This page follows a minibinder, a small designed protein of 64 residues, against a DUF177 domain-containing protein from Desulfovibrionaceae. The structures and the outcomes below are all computed; no experiment has yet checked any of these effects.

Target sequence: MTKYIISMADIPAEGREFLFSEQELWLEPCKDFHIEAKTKTPVEGRLTVLPQGPKSCLVRGQLEGQITLPCDRCNADSVVTISEHFDVYEEVGDTDEADEPRLFEEDGQVKLDAGAILWEQFLLALPAKPLCREDCKGLCPKCGADLNKGDCGCETQSADPRLAVLRGLKIPDKK

Starting binder sequence: QPLSRREYFRRKRRRMNLKLIPKLVELLEKAIERMRASGASEEEIMKVIRPYMKMIERLAREMQ

Structure prediction before any mutation:
Amino acid sequence: MTKYIISMADIPAEGREFLFSEQELWLEPCKDFHIEAKTKTPVEGRLTVLPQGPKSCLVRGQLEGQITLPCDRCNADSVVTISEHFDVYEEVGDTDEADEPRLFEEDGQVKLDAGAILWEQFLLALPAKPLCREDCKGLCPKCGADLNKGDCGCETQSADPRLAVLRGLKIPDKK
Amino acid sequence: QPLSRREYFRRKRRRMNLKLIPKLVELLEKAIERMRASGASEEEIMKVIRPYMKMIERLAREMQ
């Protein structure tokens, strides 16, 4: 997590842009959560760091790219498009190491943990329950068949004839 | 009257943290379940989740 530390001493008053193309930045934390993420197109991070005083900065940035995540219902690859723009303000605050500060003093220099900022924005862009398609039908609980490819034959649900007028509402197969 | 720039970003950070904290909690709960199912010890689990617990503590404090 300290790999992406920027010294504010290296940043002129008008700011400086930094580009982050190392995919480990996004994929290593996914391993910690046991998320089987894969890169489809490289996720690129761009940060512009603007000093706002001796112990504060404004960070403007964007993330662009595509990854795949397992579908929450059928486990097929789900494409997640990341296209985020953000700005955050950071100040040097209390130096409690339990807090994992984003802007801090070390060795007489003010330093920014760009990796922490990028990771927060990447996490915000991830869906909590990725789906391969909006209406994914999932797997049959009895045989494990992919119901998106057709009924598996374990259950053919016939609607009550008196309720046929409600046809058009799909009830997911729970059996 | 427009908010000061500093107050604007504090409110923005608070709104961001309101989204981040529940997402992190859910991811950690799932990760803990997966690690236990694979036979990881509580020490191994704590080593992995501790940085994210610290992040949650910071995010919560920033909303004060």

How does the starting design sit on the target? Two binder helices share the work. Along helix 1, Arg6, Lys12 and Arg13 form salt bridges with the target's acidic strand residues Glu91, Asp87 and Glu90, while Phe9 packs against the target's Leu58, Asp87 and Tyr89. Further along, Leu20 and Lys23 meet the target's Leu123 and Leu124, and Leu27, Leu28 and Ala31 lie against its Phe33. On helix 2, Tyr52 reaches the target's Asp32 and Phe33, Met55 packs on its Trp119 and Glu120, and Arg61 and Glu62 pair with its Asp99 and Arg102. This design is the first incumbent, the running best against which each variant is compared.

## Arginine in place of Lys19

What happens when one positively charged side chain replaces another at helix 1 position 19, where Lys19 only grazes the target's Leu124?

Prediction: The variant scores level with the incumbent, which stays in place. Arg19 packs more fully on Leu124, but Arg34 loses a hydrogen bond to the backbone of the target's His34. Charge is conserved here, and the extra contact probably adds little at the edge of a greasy patch.

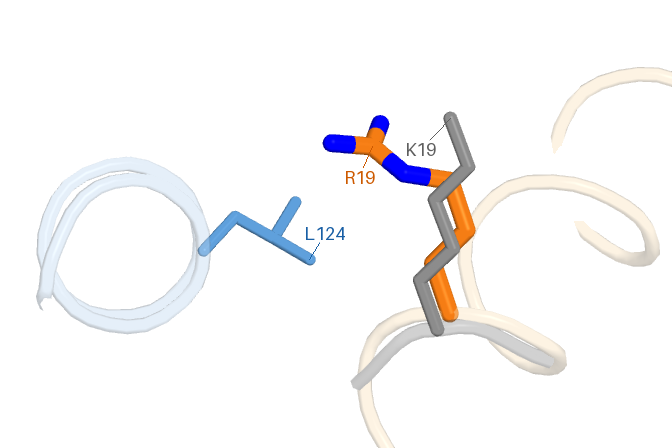
Close-up of arginine in place of Lys19, with the target's Leu124 drawn; the old side chain is gray, the new one orange and the target's residues blue. Each close-up shows one of several predicted models, with close polar atoms joined by dashes; only those that persist from model to model count as bonds in the text.

## Lysine in place of Arg5

Arg5, near the start of helix 1, lies close to the target's Gln52 with little real contact. Does lysine do any better there?

Prediction: Predicted affinity is essentially unchanged, and the incumbent is kept. Lys5 does form a hydrogen bond with Gln52, while Lys23 shifts its packing from the target's Leu123 to Leu124. Both side chains are long and positively charged, which may be why the swap matters so little.

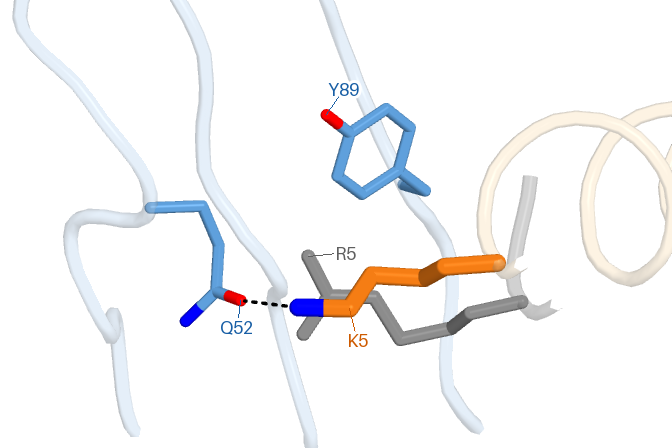
Close-up of lysine in place of Arg5, with the target's Gln52 and Tyr89 drawn.

## Changes at Glu26, Ala31 and Val48

This variant makes three changes: arginine in place of Glu26, glycine in place of Ala31 and leucine in place of Val48. Glu26 skims the target's Ala128 and Lys129, Ala31 packs on its Phe33, and Val48, on helix 2, lies just beside its Asp32. What does the combination do?

Prediction: It is predicted to strengthen binding, so the variant becomes the new incumbent with all three changes. Arg26 forms a salt bridge with the target's Asp72, hydrogen-bonds to the backbone of Ala128 and packs on Lys129. Leu48 packs on Phe33 and His34, whereas Gly31 makes no lasting contact. Some hydrogen bonds from Arg34 and Tyr52 are lost. A positive charge facing Asp72 and a larger greasy side chain near Phe33 plausibly help, but the three changes came together and their shares can't be separated.

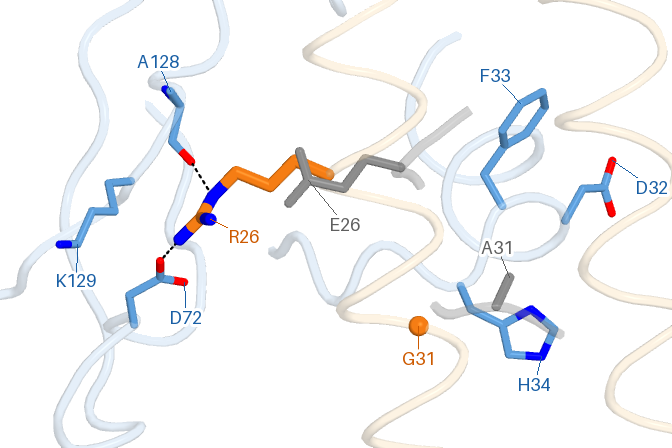
Close-up of arginine in place of Glu26 and glycine in place of Ala31, with the target's Asp32, Phe33, His34, Asp72, Ala128 and Lys129 drawn.

## Tyrosine in place of Phe9

Phe9 on helix 1 packs against the target's Leu58 and Tyr89. What does adding a hydroxyl to that ring bring?

Prediction: No real difference in binding is predicted, and Phe9 remains. Tyr9 keeps the packing, extends it to Asp87 and Val88, and hydrogen-bonds with Asp87. One possible reading is that the new polar contact is offset by the cost of taking water away from the hydroxyl.

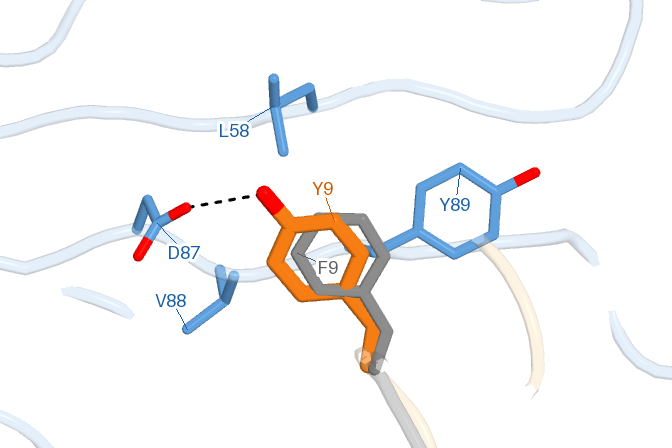
Close-up of tyrosine in place of Phe9, with the target's Leu58, Asp87, Val88 and Tyr89 drawn.

## Valine in place of Leu20

Leu20 sits mid-helix 1 and packs on the target's Glu120, Leu123 and Leu124. Can a smaller greasy side chain hold the same spot?

Prediction: The variant scores far below the incumbent, so Leu20 stays. The model no longer places the binder reliably, and Val20's contacts can't be read. Valine is still hydrophobic but smaller, so a likely explanation is that it fills less of the space beside the two leucines.

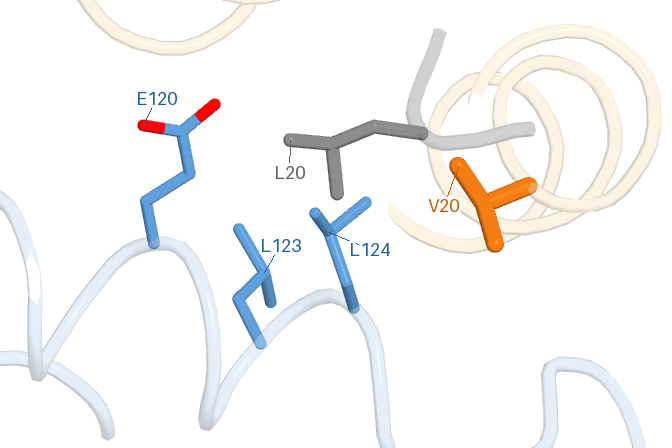
Close-up of valine in place of Leu20, with the target's Glu120, Leu123 and Leu124 drawn.

## Changes at Met16, Arg34 and Met35

Here helix 1 takes three changes at once: tyrosine in place of Met16, glutamate in place of Arg34 and alanine in place of Met35. Met16 packs on the target's Val88 and Leu124, Arg34 forms a salt bridge with its Glu36, and Met35 packs on its His34. Does the helix tolerate this?

Prediction: The combination is predicted to weaken binding, and none of the changes is carried forward. Tyr16 keeps Val88 but loses Leu124, and neither Glu34 nor Ala35 holds a steady contact with the target. Lys30 picks up a salt bridge with Asp72 as Arg26 gives its own up. Putting a negative charge near Glu36 is an obvious suspect, though nothing here isolates it from the other two changes.

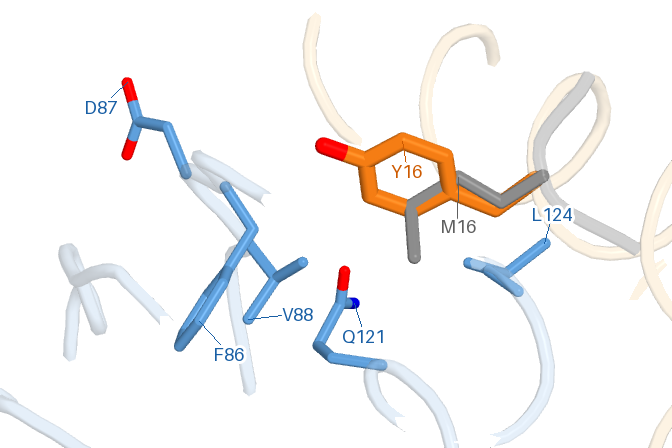
Close-up of tyrosine in place of Met16, with the target's Phe86, Asp87, Val88, Gln121 and Leu124 drawn.

## Arginine in place of Glu57

Glu57 is on helix 2 and makes no steady contact with the target. Does reversing its charge matter?

Prediction: Binding is predicted to hold steady, and the incumbent keeps Glu57. Arg57 finds no steady partner either. Nearby, Arg58 now packs on the target's Asp99, and Met16 loses Val88. A side chain that stays clear of the target before and after the change would be expected to have little influence.

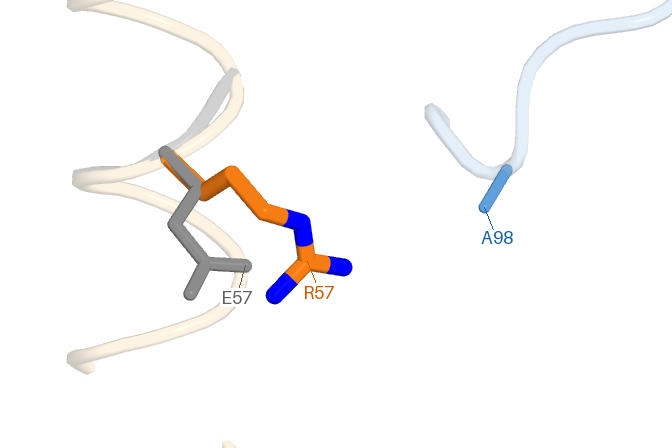
Close-up of arginine in place of Glu57, with the target's Ala98 drawn.

## Lysine in place of Arg61

Arg61, towards the end of helix 2, only brushes the target's Asp99. Would lysine use this acidic neighborhood differently?

Prediction: The two designs rank about equal, so Arg61 is retained. Lys61 forms a salt bridge with the target's Asp96 and packs on Asp99. Either positive side chain suits acidic surroundings, which may explain the small effect.

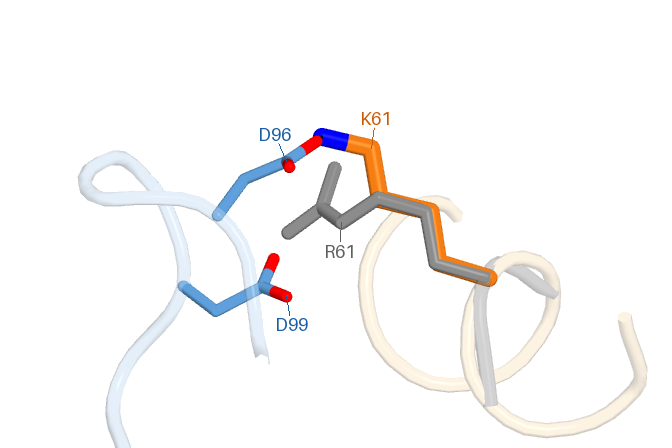
Close-up of lysine in place of Arg61, with the target's Asp96 and Asp99 drawn.

## Isoleucine in place of Met55

Met55 on helix 2 packs on three of the target's greasy residues, Phe33, Trp119 and Leu123. Can a branched, shorter side chain replace it?

Prediction: Predicted affinity is lower, and Met55 stays. Ile55 still packs on Phe33 but loses Trp119 and Leu123, while Lys30 gains a salt bridge with Asp72. The shorter side chain probably can't span the same greasy surface.

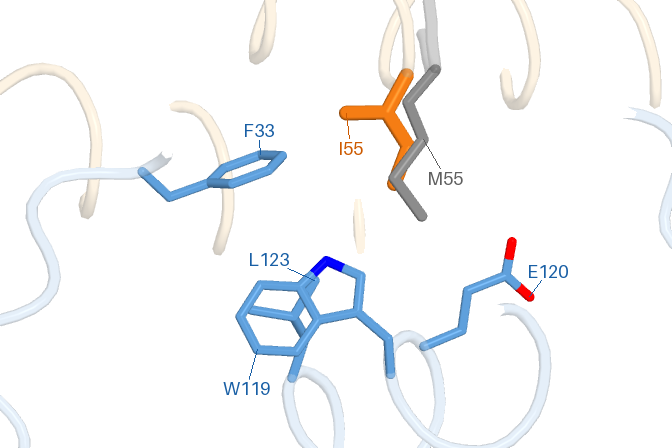
Close-up of isoleucine in place of Met55, with the target's Phe33, Trp119, Glu120 and Leu123 drawn.

## Glutamine in place of Leu27

In the incumbent, Leu27 on helix 1 packs on the target's Ile35. What if a polar side chain of similar length takes its place?

Prediction: This change is predicted to destabilize the complex severely, and it is dropped. Gln27 still packs on Ile35, and Lys30 even gains a salt bridge with Asp72, so the contacts alone don't account for the size of the loss. A polar amide set against a greasy residue is a reasonable suspect.

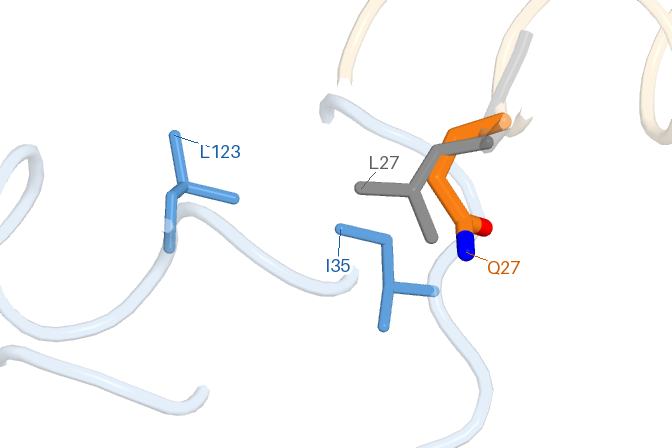
Close-up of glutamine in place of Leu27, with the target's Ile35 and Leu123 drawn.

## Histidine in place of Tyr52

Tyr52 on helix 2 packs on the target's Phe33 and hydrogen-bonds to that residue's backbone. Is another aromatic ring enough?

Prediction: The change is predicted to diminish binding, leaving Tyr52 in the incumbent. His52 still packs on Phe33, but the hydrogen bond is gone, despite a new salt bridge between Lys30 and Asp72. Losing that polar link is the likeliest reason.

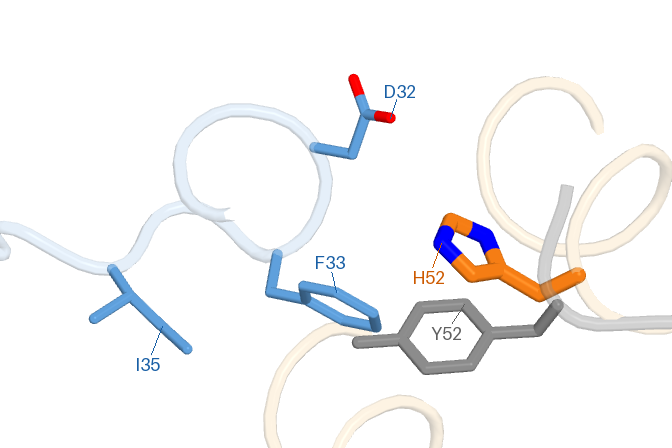
Close-up of histidine in place of Tyr52, with the target's Asp32, Phe33 and Ile35 drawn.

## Changes at Arg13, Lys30 and Glu62

Three changes arrive together: histidine in place of Arg13, tyrosine in place of Lys30 and aspartate in place of Glu62. Arg13 forms salt bridges with the target's Glu90 and Glu120, though it also lies near the like charge of Arg102. Lys30 only skirts Asp72, and Glu62 forms a salt bridge with Arg102. How does the complex respond?

Prediction: The variant falls far below the incumbent, and all three changes are discarded. The modelled placement is too uncertain for the new contacts to be read. Histidine carries less positive charge than arginine at neutral pH, so weaker pairing with the two glutamates may contribute, but the blame can't be divided among the changes.

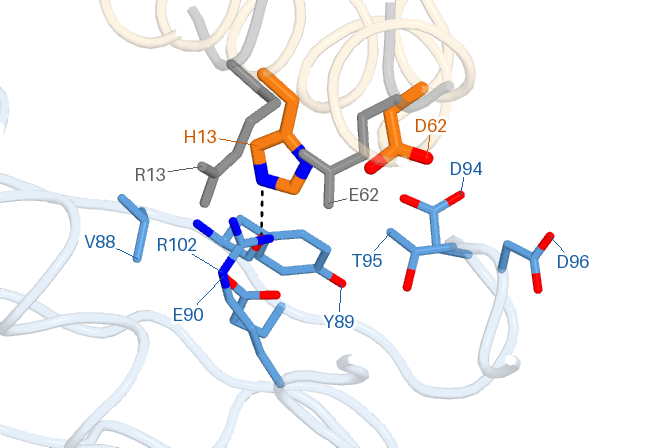
Close-up of histidine in place of Arg13 and aspartate in place of Glu62, with the target's Val88, Tyr89, Glu90, Asp94, Thr95, Asp96 and Arg102 drawn.

## Leucine in place of Tyr52

Tyr52 still packs on the target's Phe33 and hydrogen-bonds to its backbone. What if the replacement is purely greasy?

Prediction: A large drop in binding is predicted, and the incumbent stands. Leu52 packs on Phe33 but cannot make the side-chain hydrogen bond, and a new salt bridge from Lys30 to Asp72 doesn't make up for it. As with histidine, the missing hydrogen bond is a probable cause; leucine also gives up the aromatic ring.

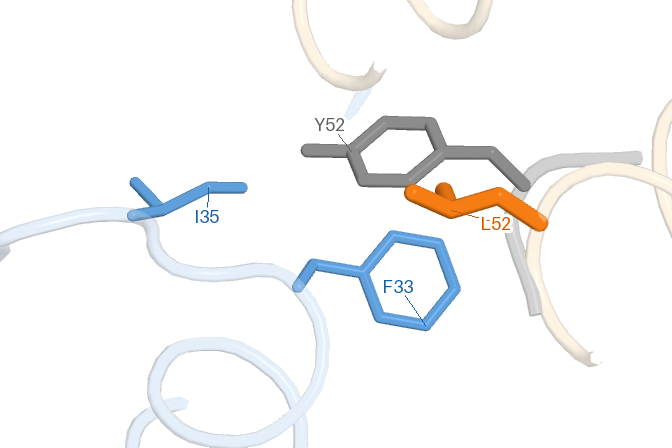
Close-up of leucine in place of Tyr52, with the target's Phe33 and Ile35 drawn.

## Arginine in place of Pro51

Pro51, next to Tyr52 on helix 2, packs on the target's Phe33. What can a long, charged side chain do from here?

Prediction: It is predicted to boost binding, and the variant takes over as the incumbent. Arg51 keeps Phe33, packs on Asp32 as well and hydrogen-bonds to the backbone of Asp32, although Met55 loses Trp119. A positive side chain beside an acidic residue, with an added hydrogen bond, likely explains the gain.

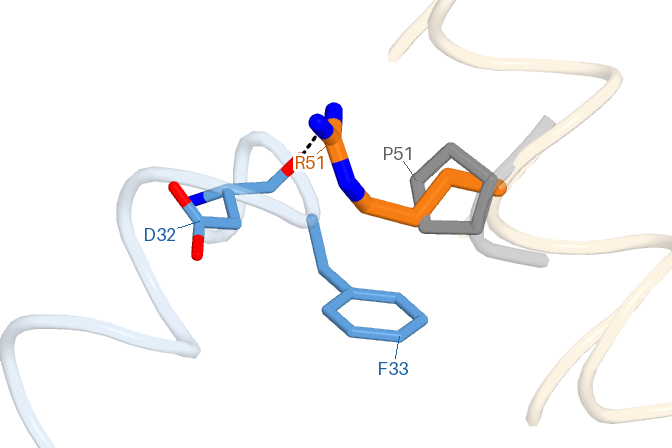
Close-up of arginine in place of Pro51, with the target's Asp32 and Phe33 drawn.

## Tyrosine in place of Phe9, with Arg51 present

Phe9 packs on the target's Leu58, Asp87 and Tyr89. Does the added hydroxyl count for more in the new incumbent?

Prediction: Again the variant is on a par with the incumbent, and Phe9 is kept. Tyr9 adds packing on Val88 and a hydrogen bond with Asp87, as it did before. The same balance between a polar gain and the cost of losing water could apply.

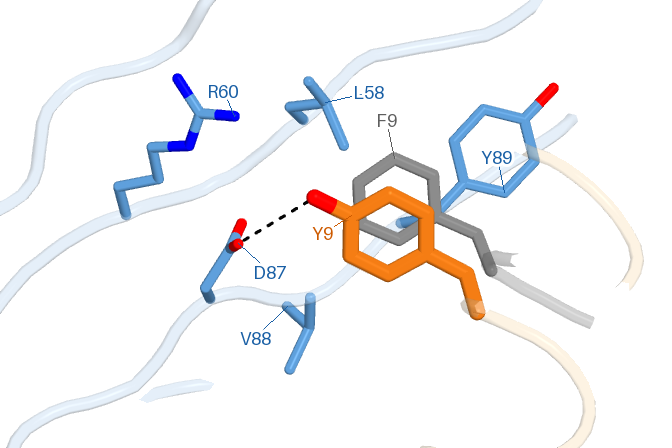
Close-up of tyrosine in place of Phe9, with the target's Leu58, Arg60, Asp87, Val88 and Tyr89 drawn.

## Changes at Phe9, Glu29 and Lys54

This variant combines tyrosine in place of Phe9, methionine in place of Glu29 and arginine in place of Lys54. Phe9 has the same packing as before, Glu29 has no steady contact, and Lys54 on helix 2 packs on the target's Glu100 and forms a salt bridge with it. What is the net effect?

Prediction: Overall, predicted affinity barely moves, and none of the changes is adopted. Tyr9 gains its hydrogen bond with Asp87, Met29 stays clear of the target, and Arg54 loses Glu100. Elsewhere, Lys30 hydrogen-bonds to the backbone of Asp72, while Arg34 loses its salt bridge with Glu36. Gains and losses may cancel, but the separate effects are unknown.

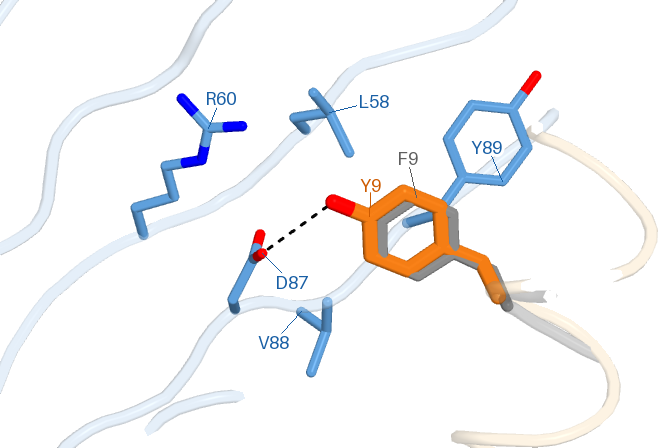
Close-up of tyrosine in place of Phe9, with the target's Leu58, Arg60, Asp87, Val88 and Tyr89 drawn.

## The best design

Which design finishes on top? It is the incumbent carrying Arg26, Gly31, Leu48 and Arg51, and it is predicted to bind better than the starting design.

Final binder sequence: QPLSRREYFRRKRRRMNLKLIPKLVRLLEKGIERMRASGASEEEIMKLIRRYMKMIERLAREMQ

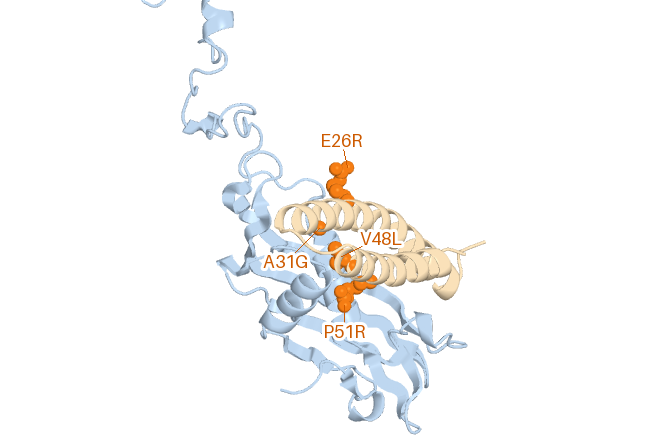
The whole final complex, with the target pale blue, the binder pale orange and the side chains that differ from the start shown as orange spheres.

## What this target wants from a binder

Which positions carry the interface? The predictions favor a greasy core on the binder. Leu20 should stay leucine against the target's Leu123 and Leu124, since even valine costs a great deal. Leu27 should stay hydrophobic near Ile35, and Met55 appears to need its length. Position 52 favors tyrosine, which combines packing on Phe33 with a hydrogen bond to its backbone; histidine and leucine both fall short.

Where does charge help? Arginine at position 51 is favored beside Asp32. Arginine at 26, facing Asp72, and leucine at 48, near Phe33, belong to a successful combination, but neither is proven alone. Arg6, Lys12 and Arg13 match the target's acidic strand. Of these, only Arg13 was changed, and only alongside others, so keeping it is prudent rather than established.

Where is there freedom? Positions 5, 19 and 61 accept either lysine or arginine, position 9 accepts phenylalanine or tyrosine, and position 57 tolerates a reversal of charge. What should be avoided? Shrinking or adding polarity to the greasy core, and giving up Tyr52's hydrogen bond. Placing negative charge near the target's Glu36 also looks risky, though that rests on a combined variant.